Biochemist: How does a minibinder grip a surface where positive and negative side chains sit among exposed backbone and small hydrophobic patches? That is the problem at this site on an archaeal GIY-YIG domain-containing protein.

The target sequence is: MSVRKGTYVLFVTLGSDRNITVGARGPHLFKAGTYCYVGSAMAGLDQRLARHLAHEKTLKWHIDYLTTVCDSSEAWISYPEPIPECELADRVGALGGIPEMEHFGCSDCRCLTHLFRVDAGTKTDLVSELHLARYRSP

The starting binder is: QIPLEGGLVVIDAGPVDILYDSERNEVPAVDAGHDAAERSPEEVARDIREAAAEYGVSAADLRRALRPALERLRRNPRLRRVLAGIERFVREQ

Here is the predicted structure of the unmutated complex.
Amino acid sequence: MSVRKGTYVLFVTLGSDRNITVGARGPHLFKAGTYCYVGSAMAGLDQRLARHLAHEKTLKWHIDYLTTVCDSSEAWISYPEPIPECELADRVGALGGIPEMEHFGCSDCRCLTHLFRVDAGTKTDLVSELHLARYRSP
Amino acid sequence: QIPLEGGLVVIDAGPVDILYDSERNEVPAVDAGHDAAERSPEEVARDIREAAAEYGVSAADLRRALRPALERLRRNPRLRRVLAGIERFVREQ
């Protein structure tokens, strides 16, 4: 199988309010609901998403602090003609994603954030308007 | 455990993914997400060393494959927060 390169969104659902300490930051209250995390995988979508979708893992990414406690997660990809990561984040916001934490997942870029809170309607609009495909493990 | 063709393997070192080609002993790509939490060069180098061992890749071989890629990696702004750690890994014995 060849290496697939692209961008993605990860939807992470919390069934209840959770106080989570993300890395070296202090505790942050994440309200129950669905969050949309924007990323890219230029070394391979399949390996990167296998990590993000696993529930148990060593905590090294900001998003790991959410995916290890979430009730469910799923990924959608922009491939083979990927929307660039920062543009994808901009479009998530424009389609109704509400920024959750500044500089989440974007410490090396000029985006405000790559983590948004979304409701079911916004999730539906995102995957449709951006022509994202549901990721399934091979 | 997603099989790739040839000798290709993606070494997941956490904040750094290294696409390693064991047949050519090359690193065609290195990726870090914008979500790479600030980690010291020592921590990143340790992450790479431990991941290489988990994937059955010799640290010496990986260093040899990464060394010629360093100039390209220095020009990649997405690697800014992890580059010093990668360079440290390449320099270690």
């Amino acid at each position: 199988m060849s290496v697939r390169k692209g961008t993605y969104v990860l939807f992470v659902t919390l069934g209840s309010d959770r106080n989570i300490t993300v890395g070296a930051r202090g505790p942050h209250l994440f309200k129950a609901g669905t969050y949309c995390y924007v990323g890219s995988a230029m070394a391979g979508l399949d390996q990167r998403l296998a990590r993000h979708l696993a529930h148990e893992k060593t905590l090294k990414w900001h998003i790991d602090y959410l995916t290890t406690v979430c009730d469910s997660s799923e990924a959608w990809i922009s491939y083979p003609e990927p929307i660039p990561e920062c543009e994808l984040a901009d479009r998530v916001g424009a389609l109704g994603g509400i920024p959750e934490m500044e500089h989440f997942g974007c410490s090396d870029c000029r985006c405000l954030t790559h983590l948004f809170r979304v409701d079911a309607g916004t999730k539906t609009d995102l995957v449709s308007e951006l022509h994202l495909a549901r990721y399934r493990s091979p | 455990q997603i099989p790739l063709e040839g000798g290709l393997v993606v070494i997941d070192a956490g904040p750094v993914d290294i696409l390693y080609d064991s047949e050519r002993n090359e690193v065609p790509a290195v990726d870090a997400g914008h979500d790479a939490a600030e980690r010291s060069p020592e921590e990143v180098a340790r992450d790479i060393r431990e991941a290489a061992a988990e994937y059955g890749v010799s640290a010496a071989d990986l260093r040899r494959a990464l060394r010629p890629a360093l100039e390209r990696l220095r020009r990649n702004p997405r690697l800014r927060r992890v580059l010093a750690g990668i360079e440290r890994f390449v320099r270690e014995q």

Structural biologist: All the structures and binding changes here are computed by a model, and none is measured. Each mutant is built on and compared with the template, meaning the best design so far.

Biochemist: Tell me if D12E compromises binding.

Structural biologist: No, predicted binding is intact. On the binder's first strand, glutamate keeps aspartate's salt bridge to target R51 and adds a hydrogen bond to target Q47. Polar contacts lost elsewhere may offset that addition. The template keeps D12.

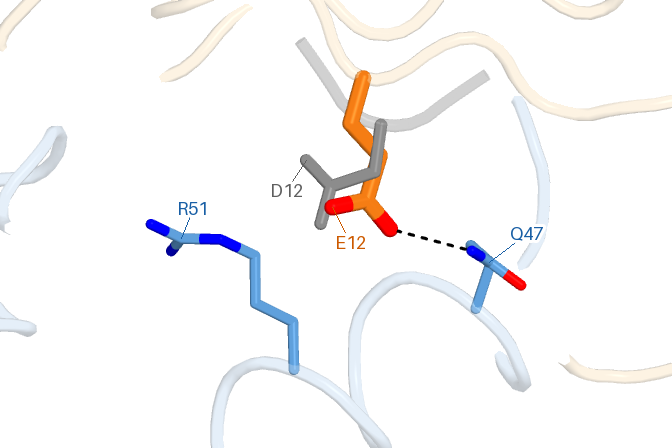
D12E, with the old side chain gray, the new one orange, and target Q47 and R51 blue. Each close-up shows one of several predicted models, with close polar atoms joined by dashes; some don't hold up in repeat predictions, and the text doesn't count them.

Biochemist: Is the D17E+D35E mutant a poorer binder than the template?

Structural biologist: No, it is predicted to be better, and becomes the template. On the second strand, E17 keeps the salt bridge to target R48 and now packs against R48 and W61, plausibly thanks to its extra methylene. In the first helix, E35 still meets target W61 and H62, but of aspartate's hydrogen bonds retains only that to the H62 backbone. This pair alone cannot tell us which mutation helps.

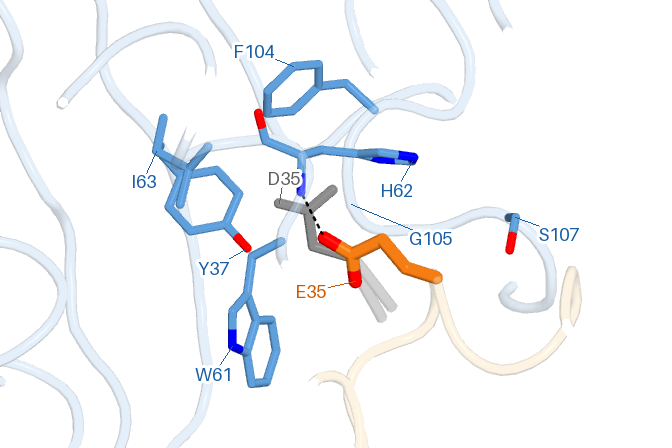
D35E near target W61, H62 and G105.

Biochemist: Does E35D give better affinity than the template has?

Structural biologist: No, modelled affinity is about equal. Aspartate loses the packing against target W61 but still bonds to the H62 backbone. Since either acid serves, D17E probably accounts for the previous gain. The template keeps E35.

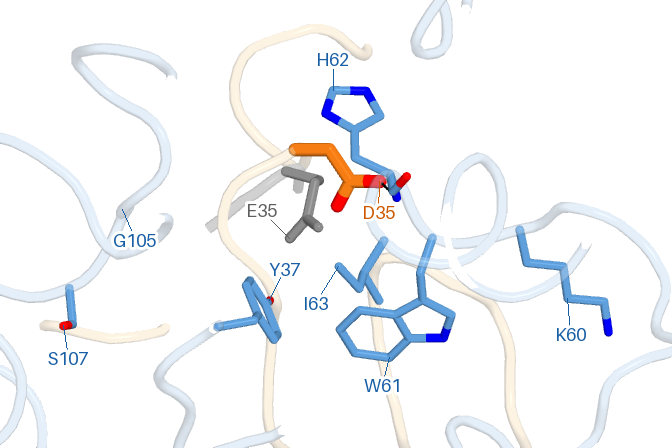
E35D beside target W61 and H62.

Biochemist: Does D31Q favour binding or disfavour it?

Structural biologist: It strongly disfavours it in the prediction. D31, on the third strand, forms a salt bridge with target R48 and bonds to the M42 backbone. Glutamine makes additional hydrogen bonds around target S40 and A43, but offers R48 only a neutral partner. The charge seems to matter much more, so D31 stays.

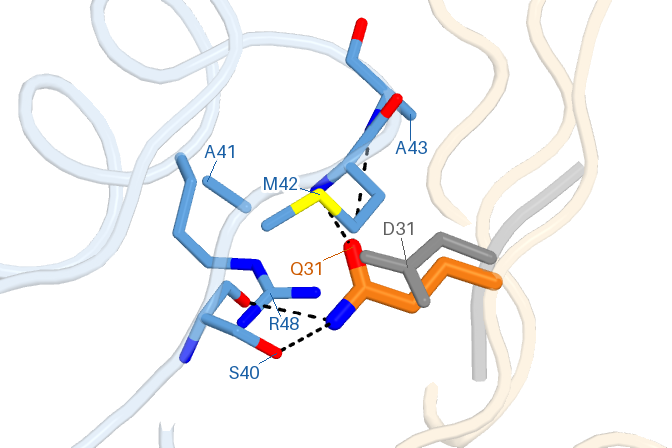
D31Q among target S40, M42, A43 and R48.

Biochemist: After L4A, how well does this binder bind?

Structural biologist: Less well than before, the model predicts. L4, in the binder's opening loop, rests against target V3, whereas alanine makes no lasting contact. Binder I2 and E5 lose contacts too, suggesting that leucine helps seat the whole loop.

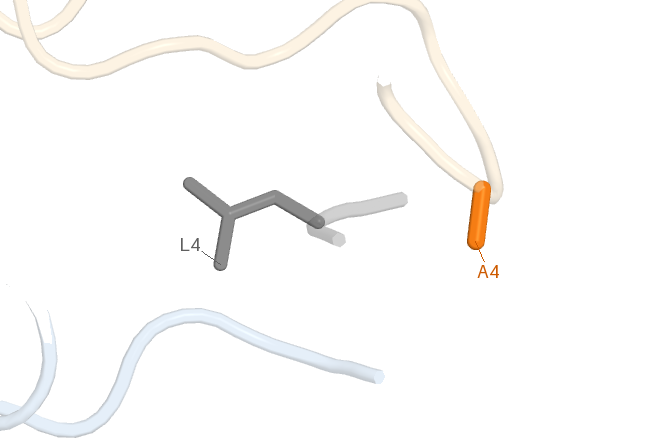
L4A, with the old binder laid onto the new pose and no target residue close enough to draw.

Biochemist: Tell me if I2N compromises binding.

Structural biologist: Yes, predicted binding is compromised. In the same loop, I2 nestles against target M1, D46, A50 and P138, and its backbone bonds to Q47. Asparagine only grazes Q47, so its polar amide appears a poor substitute for that branched hydrocarbon.

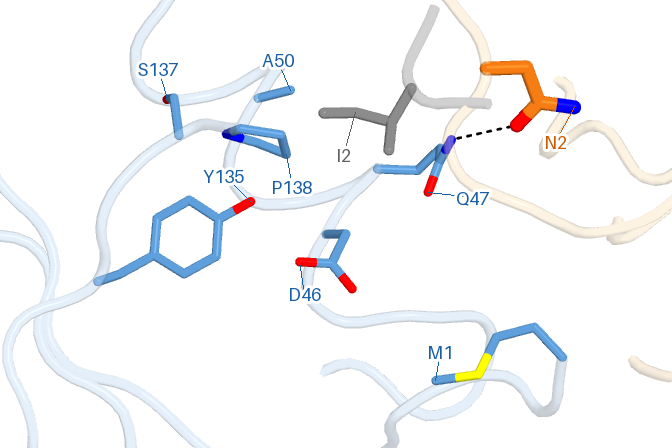
I2N near target M1, D46, Q47, A50 and P138.

Biochemist: Is the H34I mutant a poorer binder than the template?

Structural biologist: Yes, a poorer one in the model. Both side chains, in the first helix, lie against target G105 and C106, but the mutant loses a hydrogen bond from its backbone to target S107. Packing alone may not satisfy this position.

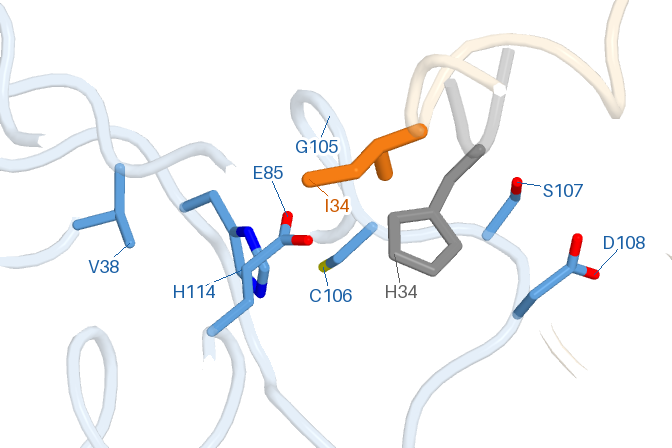
H34I near target E85, G105, C106 and S107.

Biochemist: Does R39L give better affinity than the template has?

Structural biologist: Yes, better predicted affinity, and it joins the template. Neither residue at this loop position holds a steady contact with the target, so direct contacts don't explain it. The effect may be indirect: binder E38 gains a hydrogen bond to target S107, and binder D47 a salt bridge to target K60, although binder R81 loses its bridge to target D108.

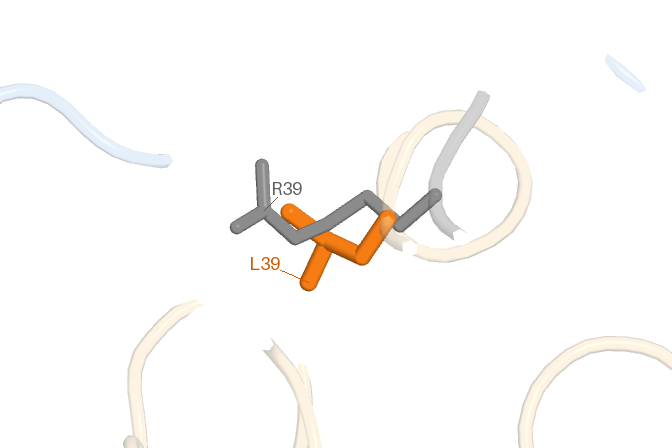
R39L, with no target residue near enough to be drawn.

Biochemist: Does D12Q favour binding or disfavour it?

Structural biologist: It favours it, by the computation, and is carried forward. Glutamine gives up the salt bridge to target R51, instead packing against Q47 and R51 and bonding to the Q47 backbone. Similarly sized glutamate brings no gain on the earlier template, so the neutral amide may matter beyond its reach.

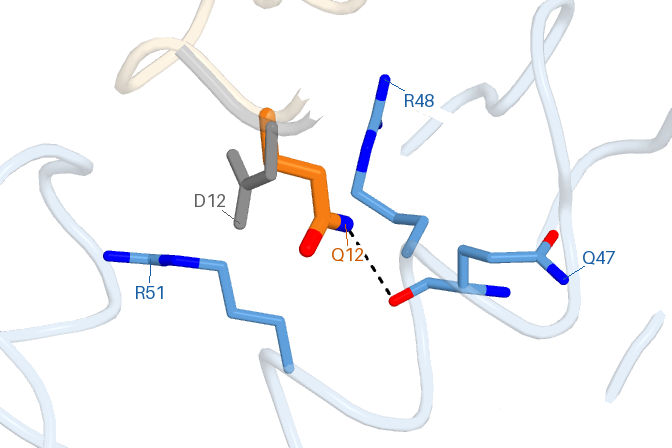
D12Q beside target Q47, R48 and R51.

Biochemist: After P15L+H34K, how well does it bind?

Structural biologist: It is expected to bind about as well as before, so the template is unchanged. In a binder loop, L15 keeps proline's contact with target W61 and also reaches K60. K34 turns histidine's hydrogen bond with target E85 into a salt bridge, but covers less of the target loop around C106. The mutations could each be neutral, or could cancel.

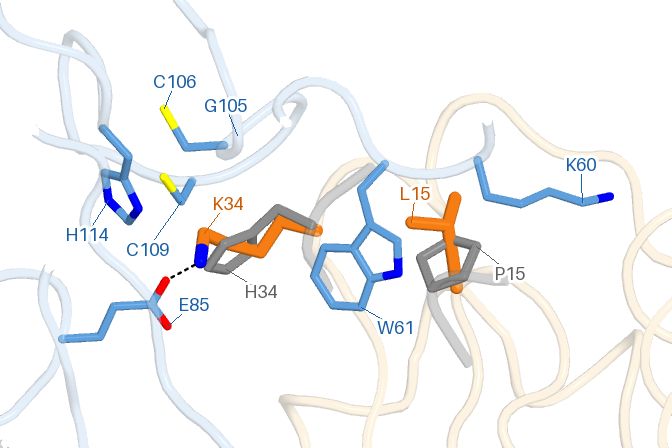
P15L+H34K with target K60, W61, E85 and C106.

Biochemist: Tell me if L4M+R78E compromises binding.

Structural biologist: Yes, predicted binding suffers greatly. M4 keeps leucine's contacts with target V3 and Q47 but loses M1. In the binder's fourth helix, R78 pairs with target E85, whereas glutamate finds no partner and could be repelled. The charge reversal is a plausible cause, but the two effects aren't separated.

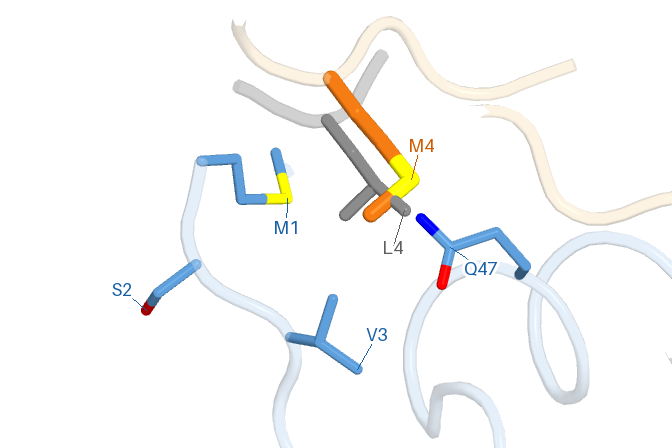
L4M near target M1, S2, V3 and Q47.

Biochemist: Is the L8M+L19S mutant a poorer binder than the template?

Structural biologist: Yes, it is modelled as poorer. L8, on the first strand, only brushes target V3, and methionine loses even that. L19, on the second, packs against that valine, while serine merely skims target A43. Less hydrophobic cover for V3 may be the cost, though either mutation could contribute.

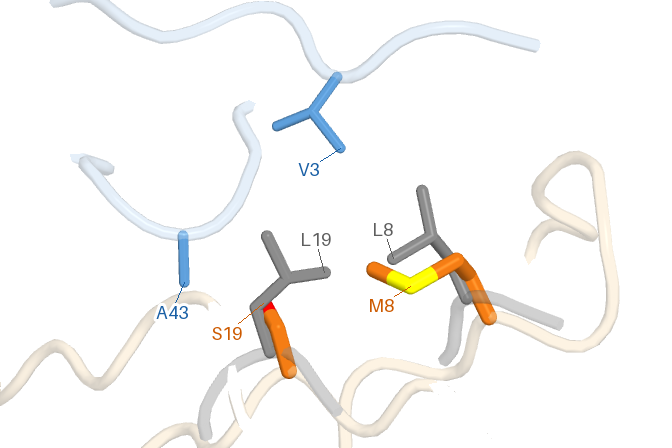
L8M+L19S with target V3 and A43.

Biochemist: Does H34F give better affinity than the template has?

Structural biologist: No, poorer computed affinity. Phenylalanine touches target E85, G105 and C106, but cannot supply histidine's hydrogen bond to E85. Taken with the isoleucine and lysine mutants, this suggests the position prefers a hydrogen-bond donor.

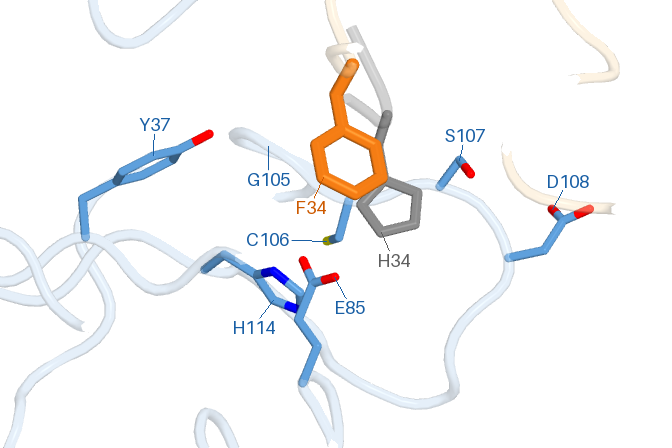
H34F beside target E85, G105 and C106.

Biochemist: Does E35Y favour binding or disfavour it?

Structural biologist: It disfavours it in the model. Binder E35 bonds to target Y37 and the H62 backbone while fitting against W61, H62 and G105. Tyrosine makes only glancing contact with target K60, W61 and H62. Its ring probably fits poorly, and new hydrogen bonds from neighbouring binder residues apparently don't compensate.

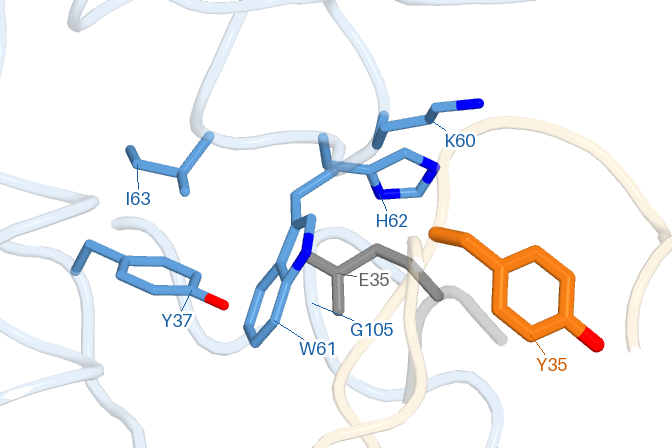
E35Y near target Y37, K60, W61 and H62.

Biochemist: After E35N+R78L, how well does it bind?

Structural biologist: Probably less well, going by the prediction. N35 bonds to the backbone of target K60 and H62, but loses glutamate's contacts with Y37 and G105. L78 forfeits arginine's salt bridge to target E85. Two charges go at once, so neither can take the blame alone.

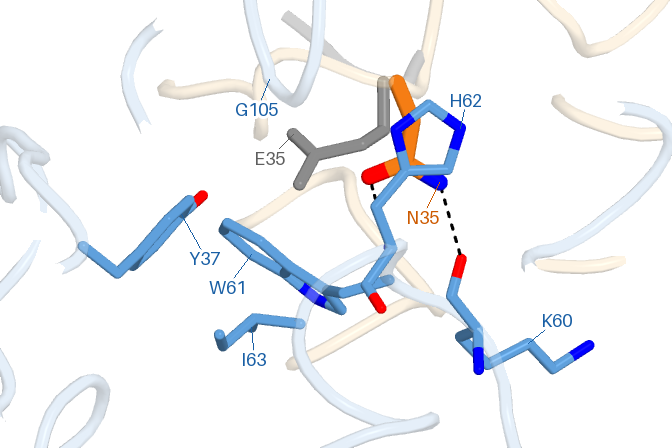
E35N with target Y37, K60, H62 and G105.

Biochemist: Tell me if A29I+E35S compromises binding.

Structural biologist: It does, according to the model. On the third strand, alanine hardly reaches target M42, while isoleucine packs against target K5 and A43. Serine bonds to target H62 through its own backbone but loses glutamate's packing and the bond to Y37. That loss may outweigh the added packing, though neither mutation is isolated.

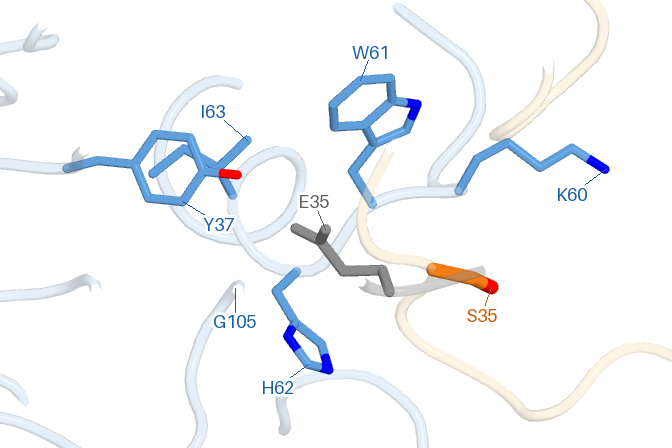
E35S near target Y37, W61 and H62.

Biochemist: Does I2T give better affinity than the template has?

Structural biologist: No, about equal predicted affinity, so I2 stays. Threonine loses isoleucine's contacts with target D46, Q47 and A50, but still packs against M1 and P138 and adds a bond to the P138 backbone. Its branched shape may preserve a fit that asparagine cannot.

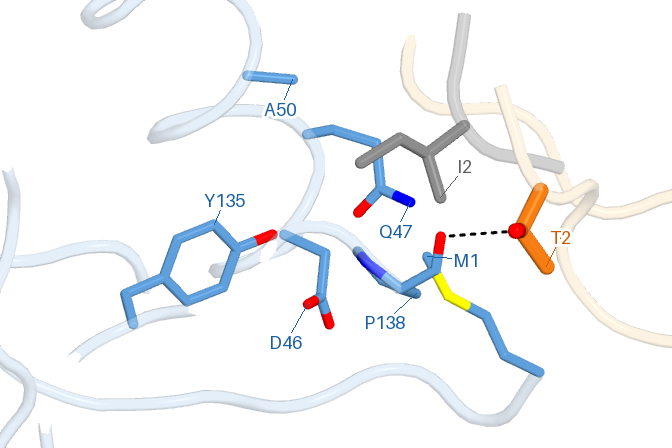
I2T near target M1, D46, A50 and P138.

Biochemist: Which design comes out best overall?

Structural biologist: The one carrying D12Q+D17E+D35E+R39L. It is predicted to bind far better than the start, with a confidently modelled interface.

Its sequence is: QIPLEGGLVVIQAGPVEILYDSERNEVPAVDAGHEAAELSPEEVARDIREAAAEYGVSAADLRRALRPALERLRRNPRLRRVLAGIERFVREQ

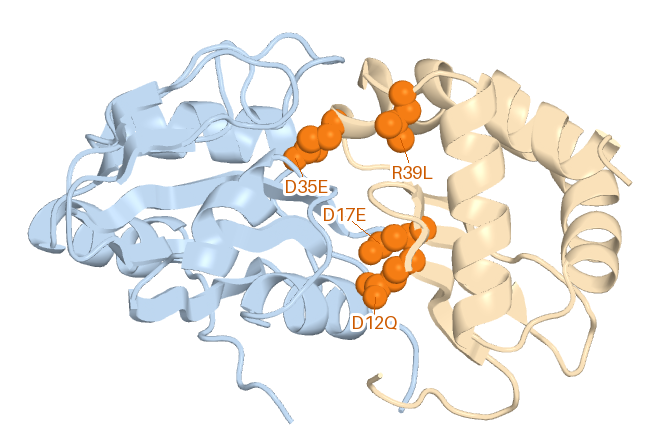
The final complex, with the target pale blue, the binder pale orange, and side chains that differ from the start as orange spheres.

Biochemist: So what does this target want from a binder?

Structural biologist: The predictions favour acids at binder positions 17 and 31 facing target R48, with glutamate's reach at 17, and glutamine at 12 against target Q47 and R51. They favour an acid at 35 beside target H62, a donor such as histidine at 34, and probably arginine at 78 near target E85. Leucine at 4, probably leucine at 19, and isoleucine or threonine at 2 suit the patch around the target's N-terminus. Leucine is preferred to arginine at 39, for no clear structural reason.

They argue against trading the charge at 31 for an amide, putting hydrophobic residues at 34 or tyrosine at 35, and stripping packing from the binder's opening loop. Less certainly, they also caution against removing or reversing the charge at 78.